The starting design is a nanobody that sits against a helical face of its target, a MarR family transcriptional regulator from Methanogenium.

Target sequence: MDVPLPSDLPPGALISIIYRSRNRILGEWASQAGIPVAVMSPLIYLAKHPGATQDEISRRMMIDKAAVARAIRQLEDGGYLTRIPDEANRRRYCISLTEAGIRLAEDAIAASDELDRTITTDVPQEAVPYLLPLLRSMAYTSSIVAKNRDIPGNDTDNTDTFN

Starting nanobody: QVQLQESGGGLVQAGGSLRLSCAASGTDFIVKDMGWYRQAPGKEREFVAAISLLGITKYADSVKGRFTISRDNAKNTVYLQMNSLKPEDTAVYYCAVELRRRGTSDTETYWGQGTQVTVSS

In silico complex, binder last:
């Protein structure tokens, strides 16, 4: 199916197309690498944030807690990470990658970076400097809104206190 | 240390087929793009085909539809299936492999020693 995208798609539909297309391509790569695609985001996060907890990964990456726990178990079973009790809360674990985990994370980062370069090849040069800041802003706002709706009775009393 | 093992060249009649392979070995590198260039006598080296670590392919116009590039990431091996060969495909074919050293952002291209392909009319 080699038809162009409809010209009237709203931003939400475009985000969904990008997300699904990325997951399909990375899923093929992950399968060849012998890992589920679902472990890629937690793995990459841990490479950049050694000692993170499962709760931190869930909050920072907007991945539900059960999915993070499953990904961590899969990575642990593969020999890619270790966990030690969190000093601040000994009922939780700080997670660090093994040497094999770091190598796998480097491979996953290389795959993710190549994909991101591929899908941005045709972005106009004058727009390139704005791409990352725009995406970061949308990601931040959507995550805050989603978290606030998850808290029953949480009024959005964020008035103009930061103006 | 990186080693490239090339194979698959030879002499073939026009209309025939050959399959080239190139295996990269080493543990301190991430193998990124892999591909083939060729050089005929008296001519400059020219691009033939490349495949990214995600399997995205690119071909020179002169070989589109006749050549197919593929890779096996588990073996770090790239293959070039050359069908409907023409005398003008006669050249030394060089494997080219882009590597990134682990722990750095530095990339470097390694070249094979070359494989002769000769297409007789």
């Amino acid at each position: 199916m080699d038809v162009p995208l409809p010209s009237d798609l709203p931003p939400g539909a475009l985000i969904s197309i990008i997300y699904r297309s990325r997951n399909r391509i990375l899923g093929e790569w992950a399968s060849q690498a012998g890992i589920p695609v679902a472990v890629m985001s937690p793995l990459i996060y841990l490479a950049k944030h050694p000692g993170a907890t499962q709760d931190e990964i869930s909050r920072r990456m907007m991945i539900d807690k059960a999915a993070v726990a499953r990904a961590i178990r899969q990575l642990e079973d593969g020999g890619y990470l270790t966990r030690i009790p969190d000093e601040a809360n000994r009922r939780r674990y700080c997670i660090s990658l093994t040497e094999a985990g770091i190598r796998l994370a480097e491979d996953a980062i290389a795959a993710s970076d190549e994909l991101d370069r591929t899908i941005t090849t045709d972005v106009p040069q004058e727009a390139v400097p704005y791409l990352l800041p725009l995406l970061r802003s949308m990601a931040y706002t959507s995550s805050i809104v989603a978290k606030n709706r998850d808290i029953p009775g949480n009024d959005t009393d964020n008035t103009d206190t930061f103006n | 240390q990186v080693q490239l093992q090339e194979s698959g060249g030879g002499l073939v009649q026009a209309g025939g087929s050959l399959r080239l392979s190139c295996a990269a070995s080493g543990t301190d590198f991430i193998v990124k793009d892999m591909g083939w260039y060729r050089q005929a006598p008296g001519k400059e080296r020219e691009f033939v085909a490349a495949i990214s670590l995600l399997g995205i392919t690119k071909y020179a116009d002169s070989v589109k539809g006749r050549f197919t590039i593929s890779r096996d990431n588990a073996k770090n091996t790239v293959y070039l299936q050359m069908n409907s060969l023409k005398p003008e495909d006669t050249a030394v074919y060089y494997c080219a492999v882009e590597l990134r050293r682990r722990g750095t952002s530095d990339t470097e291209t390694y070249w094979g020693q070359g494989t002769q392909v000769t297409v007789s009319s």

All structures and binding outcomes here are computed, not measured. Residues are numbered sequentially, not by an antibody scheme, and every edit is to the binder.

In CDR2, the binder's Leu53 and Leu54 cover a largely hydrophobic target patch formed by Ile25, Trp29, Ala110, Ala111 and Leu115, with Glu114 alongside. In CDR3, the binder's Arg102 forms salt bridges with target Glu106 and Asp107. Each mutant is compared with its parent, the best design so far.

## Positions 52 and 54

What follows from changing serine 52 to arginine and leucine 54 to phenylalanine?

Result: a large predicted loss. Ser52 lay against target Glu114 and Leu54 in the hydrophobic patch, but the mutant cannot be placed reliably. Either larger side chain may crowd the site.

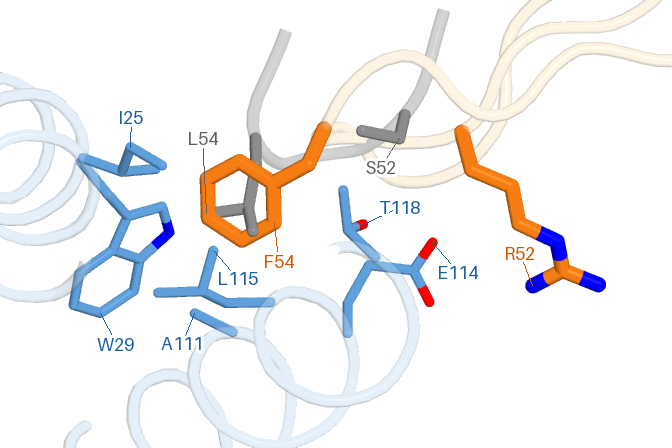
Serine 52 to arginine and leucine 54 to phenylalanine, old side chains gray and new orange, with target residues including Trp29 and Glu114 blue. Only one of the repeated predictions is pictured each time, with dashes for its possible hydrogen bonds; the discussion ignores those that don't recur across predictions.

## Position 102

Does changing arginine 102 to lysine matter?

Result: the mutant ranks far worse. Arginine bridged target Glu106 and Asp107 and hydrogen-bonded to the backbone of target Arg103; lysine yields no trustworthy binding mode. Positive charge alone seems insufficient without arginine's branched hydrogen-bonding tip.

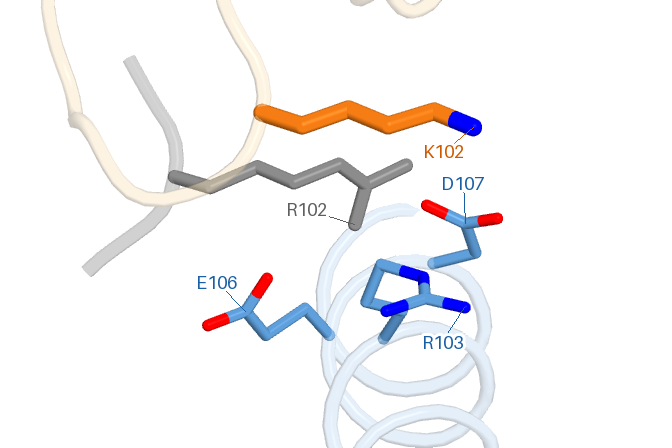
Arginine 102 to lysine, with target Arg103, Glu106 and Asp107.

## Positions 30, 53 and 54

What about isoleucine 30 to threonine, leucine 53 to methionine and leucine 54 to isoleucine?

Result: this mutant is predicted to bind more tightly and becomes the parent. Thr30 trades packing against target Glu106 and Ala110 for a hydrogen bond to Asp107. Met53 keeps both target alanines, reaches Trp29 and Asp107, and bonds through its backbone to Glu114. Ile54 retains most of leucine's contacts. The added hydrogen bonds may help, though no single edit can be credited.

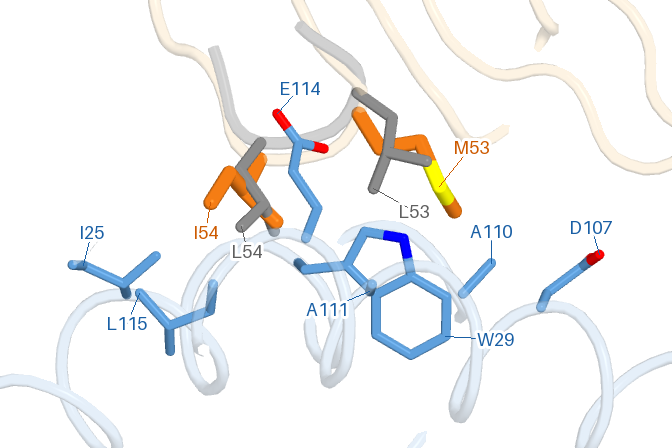
Leucine 53 to methionine and leucine 54 to isoleucine, with target Ile25, Trp29, Asp107 and Glu114.

## Positions 53 and 54

How do methionine 53 to arginine and isoleucine 54 to tyrosine fare?

Result: they score far below the parent. Both old residues covered the hydrophobic patch, and no dependable pose remains. A charge or a bulky ring probably fits poorly there.

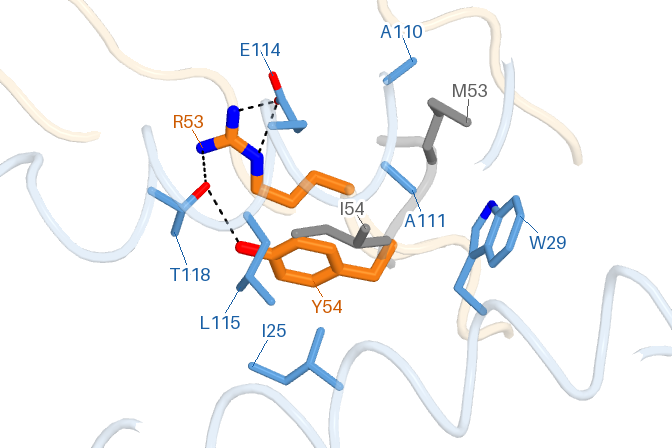
Methionine 53 to arginine and isoleucine 54 to tyrosine, with target Trp29, Ala111 and Leu115.

## Positions 32 and 52

What happens with lysine 32 to methionine and serine 52 to glycine?

Result: a predicted gain, and both edits carry forward. Lys32 sat near the target's positive Arg117, whereas neutral Met32 rests on target Ala110. Gly52 gives up serine's hydrogen bond to target Glu114. Reduced repulsion and new packing may outweigh that loss.

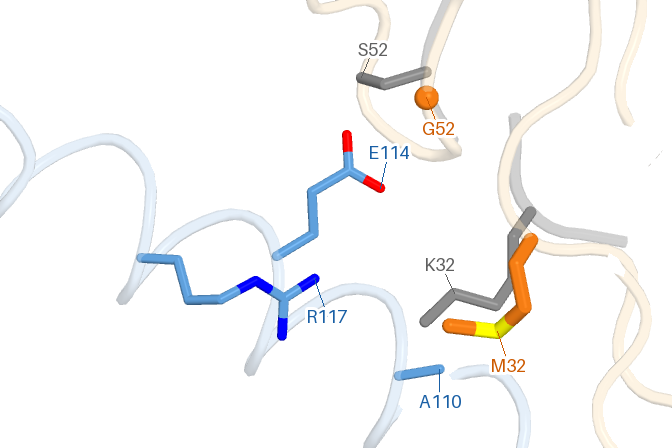
Lysine 32 to methionine and serine 52 to glycine, with target Ala110, Glu114 and Arg117.

## Positions 33, 53 and 54

Where do aspartate 33 to asparagine, methionine 53 to leucine and isoleucine 54 to tyrosine lead?

Result: the mutant is far less likely to bind, by the model. It removes a negative charge near target Glu114 but alters both residues on the hydrophobic patch, and its placement becomes uncertain. Tyr54 is a plausible culprit, since the starting design accommodated Leu53.

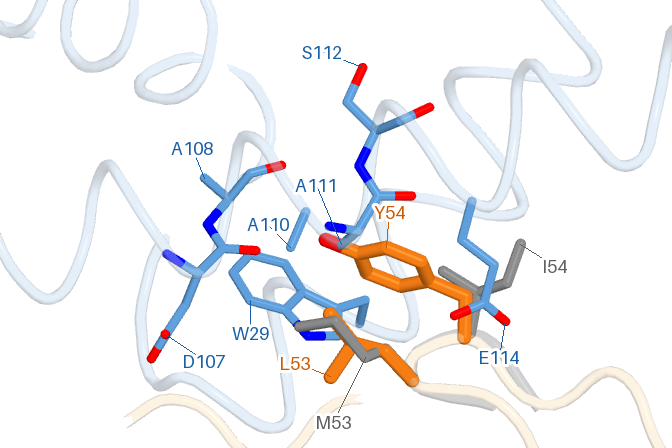
Methionine 53 to leucine and isoleucine 54 to tyrosine, laid onto the parent's pose, with target Trp29, Ala111 and Glu114.

## Position 27

What does threonine 27 to serine do?

Result: the mutant ranks about level with the parent, which stays. Thr27 only grazed target Arg103 and Ser27 makes no lasting contact, so little seems at stake.

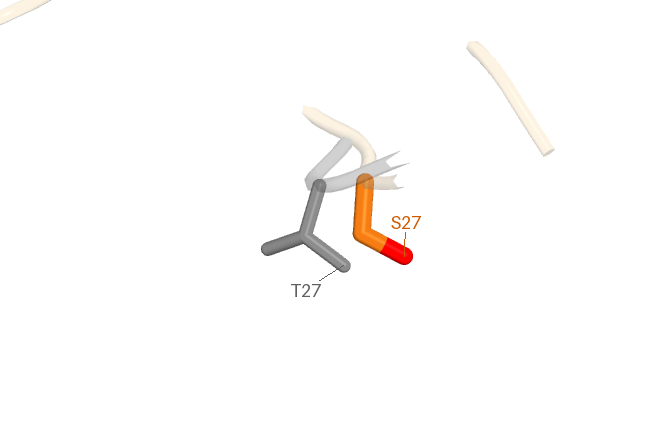
Threonine 27 to serine, with no target residue near enough to draw.

## Position 29

Will phenylalanine 29 to aspartate shift the ranking?

Result: the mutant scores above the parent and replaces it. Neither residue contacts the target steadily, and the binder's Arg102 loses some packing against target Glu106. The contacts do not explain this gain.

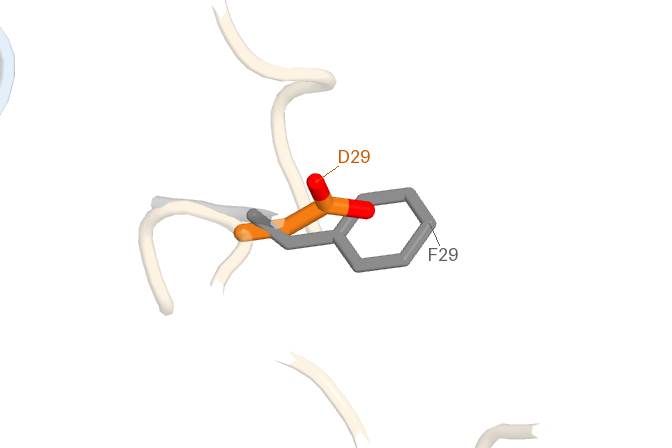
Phenylalanine 29 to aspartate, with no target residue near enough to draw.

## Position 102 again

How does arginine 102 to serine compare?

Result: it is predicted to bind more weakly. Serine hydrogen-bonds to target Glu106, but the salt bridges and the contacts with target Arg103 disappear. It appears too short to span the site.

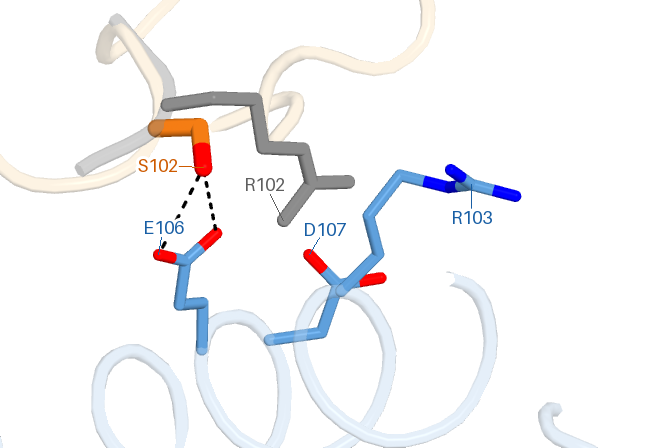
Arginine 102 to serine, with target Arg103, Glu106 and Asp107.

## Positions 54 and 102

What comes of pairing isoleucine 54 to leucine with arginine 102 to glutamine?

Result: a large predicted loss. Leu54 keeps isoleucine's contacts, while Gln102 merely leans on target Glu106, so losing arginine's bonds is the likelier cause. A new salt bridge from binder Arg100 to target Asp113 does not compensate.

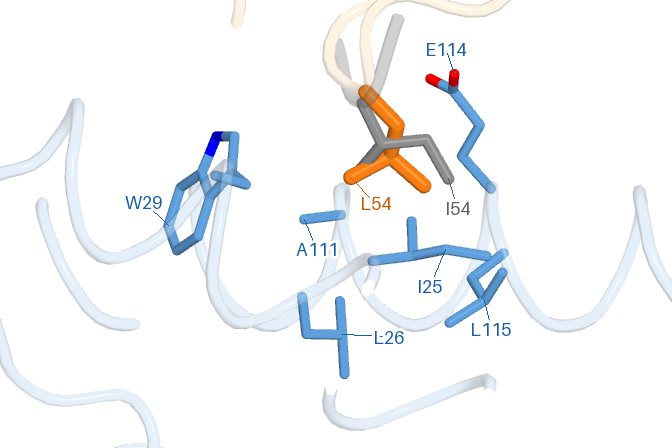
Isoleucine 54 to leucine, with target Ile25, Trp29 and Leu115.

## Positions 28, 33 and 100

What of aspartate 28 to valine, aspartate 33 to tyrosine and arginine 100 to tyrosine?

Result: the mutant ranks far worse. Position 28 still just brushes the target. The tyrosines remove like-charge pairings, with Tyr33 meeting target Glu114 and Tyr100 meeting target Ile109, Ala110 and Asp113. However, binder Arg102 loses its hold on target Arg103, suggesting that the new packing disturbs a more valuable contact.

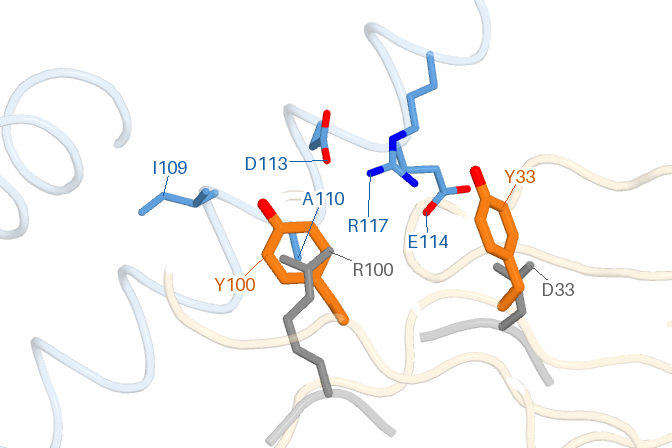
Aspartate 33 to tyrosine and arginine 100 to tyrosine, with target Ile109, Asp113, Glu114 and Arg117.

## Position 30

How does the design respond to threonine 30 to proline?

Result: it scores below the parent. Proline touches target Ala110 but lacks the hydroxyl to keep threonine's hydrogen bond with target Asp107. That may outweigh the contacts gained elsewhere, including binder Arg100's salt bridge to target Asp113.

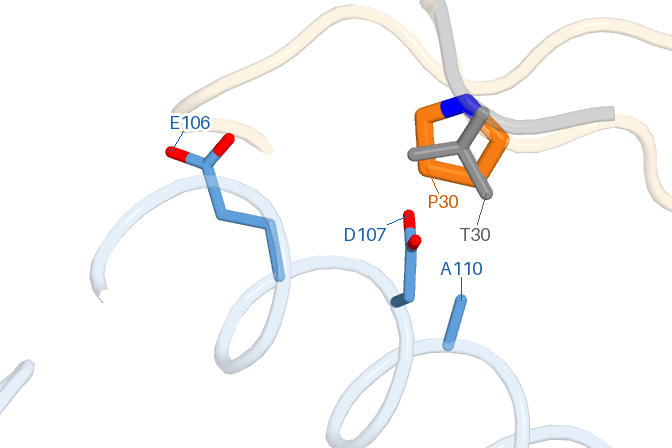
Threonine 30 to proline, with target Glu106, Asp107 and Ala110.

## Position 103

What is the effect of glycine 103 to isoleucine?

Result: predicted binding is much weaker. Glycine's backbone hydrogen bond to target Glu106 vanishes, and neighbouring Arg102 loses its bonds to target Arg103 and Asp107. The loop may need glycine's small size or flexibility.

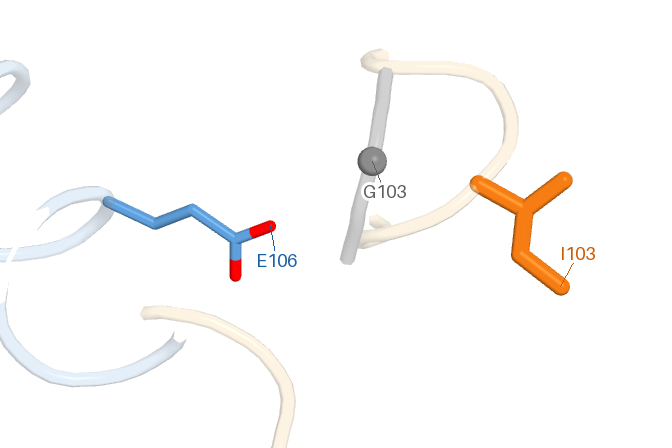
Glycine 103 to isoleucine, with target Glu106.

## Positions 30, 100 and 102

How do threonine 30 to serine, arginine 100 to lysine and arginine 102 to histidine rank?

Result: worse than the parent. Ser30 keeps the hydrogen bond to target Asp107, and Lys100 has no stable target partner. His102 hydrogen-bonds to target Glu106 but forms neither of arginine's salt bridges, probably the main cost.

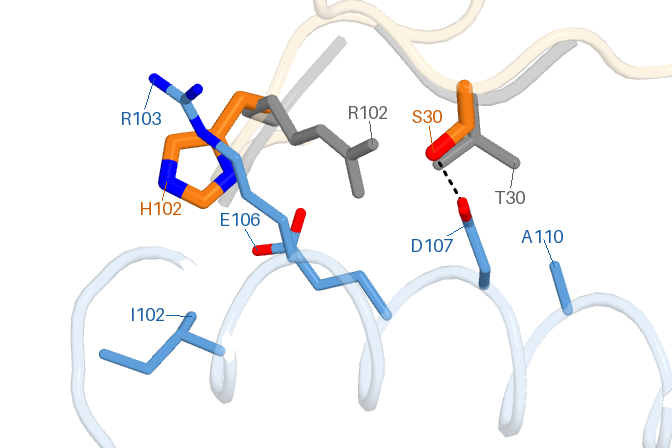
Threonine 30 to serine and arginine 102 to histidine, with target Arg103, Glu106 and Asp107.

## Positions 30, 53 and 54 again

What happens with threonine 30 to arginine, methionine 53 to lysine and isoleucine 54 to aspartate?

Result: a large predicted loss. The parent bonded to target Asp107 and covered the hydrophobic patch through these positions, while the mutant finds no convincing fit. Burying charges on that patch is probably costly.

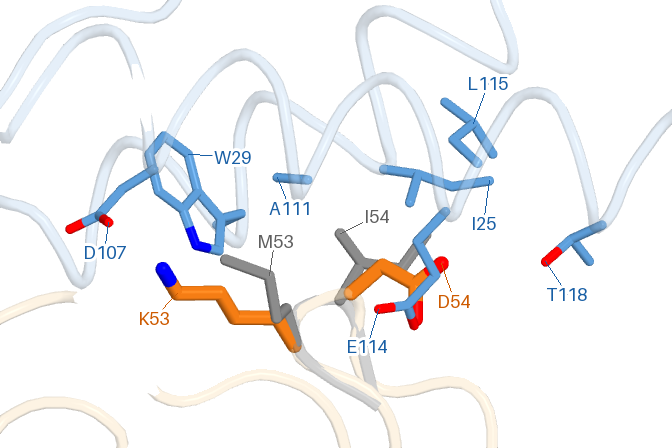
Methionine 53 to lysine and isoleucine 54 to aspartate, laid onto the parent's pose, with target Trp29, Asp107 and Glu114.

## Positions 54 and 102 again

Where do isoleucine 54 to methionine and arginine 102 to aspartate leave the design?

Result: it scores far below the parent. Both the hydrophobic and the salt-bridging anchors change, and the model cannot settle on a pose. Target Glu106 and Asp107 would plausibly repel Asp102; methionine's share is unknown.

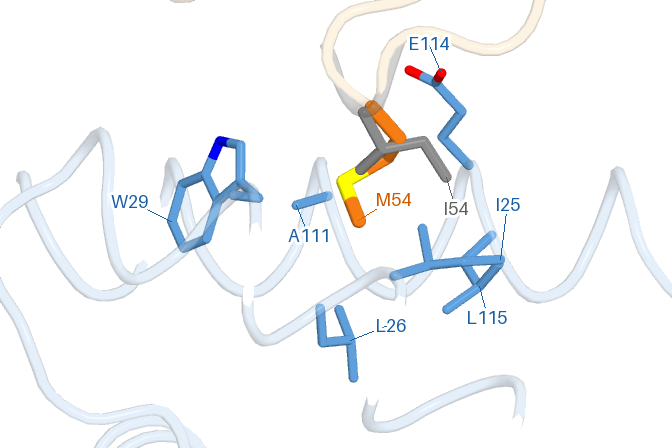
Isoleucine 54 to methionine, with target Ile25, Trp29 and Leu115.

## What the target wants

The best design is the mutant that introduces Asp29. It also carries Thr30, Met32, Gly52, Met53 and Ile54, ranks far better than the start, and has a confidently predicted interface.

Its sequence: QVQLQESGGGLVQAGGSLRLSCAASGTDDTVMDMGWYRQAPGKEREFVAAIGMIGITKYADSVKGRFTISRDNAKNTVYLQMNSLKPEDTAVYYCAVELRRRGTSDTETYWGQGTQVTVSS

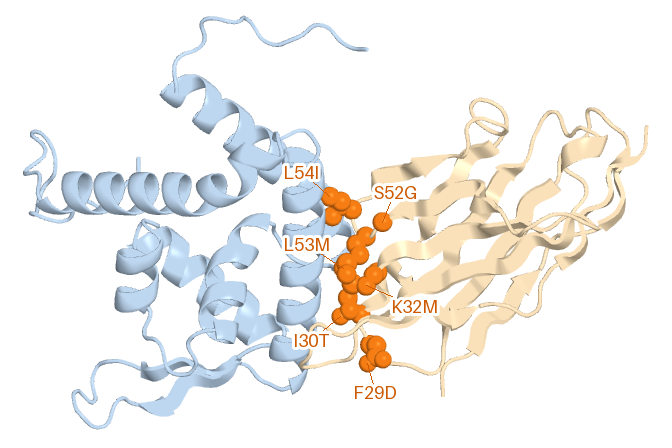
The whole complex, target pale blue and binder pale orange, with side chains that differ from the start as orange spheres.

The predictions favor two anchors. One is nonaromatic and hydrophobic: binder Met53 and Ile54 on the patch around target Trp29 and Ala111, with backbone hydrogen bonds to target Glu114. The other is binder Arg102, bridging target Glu106 and Asp107, with glycine beside it at 103. They also favor a small hydrogen-bond donor at binder position 30 and, as a pair, neutral Met32 and Gly52. Binder Asp29 helps for reasons the contacts leave open.

The predictions argue against replacing the binder's Arg102, even with lysine, or putting bulk at 103. They also disfavor charges at 53 or 54 and aromatic rings at 54, although those appear only in combined edits. Extra contacts elsewhere seem a poor trade when they loosen an anchor.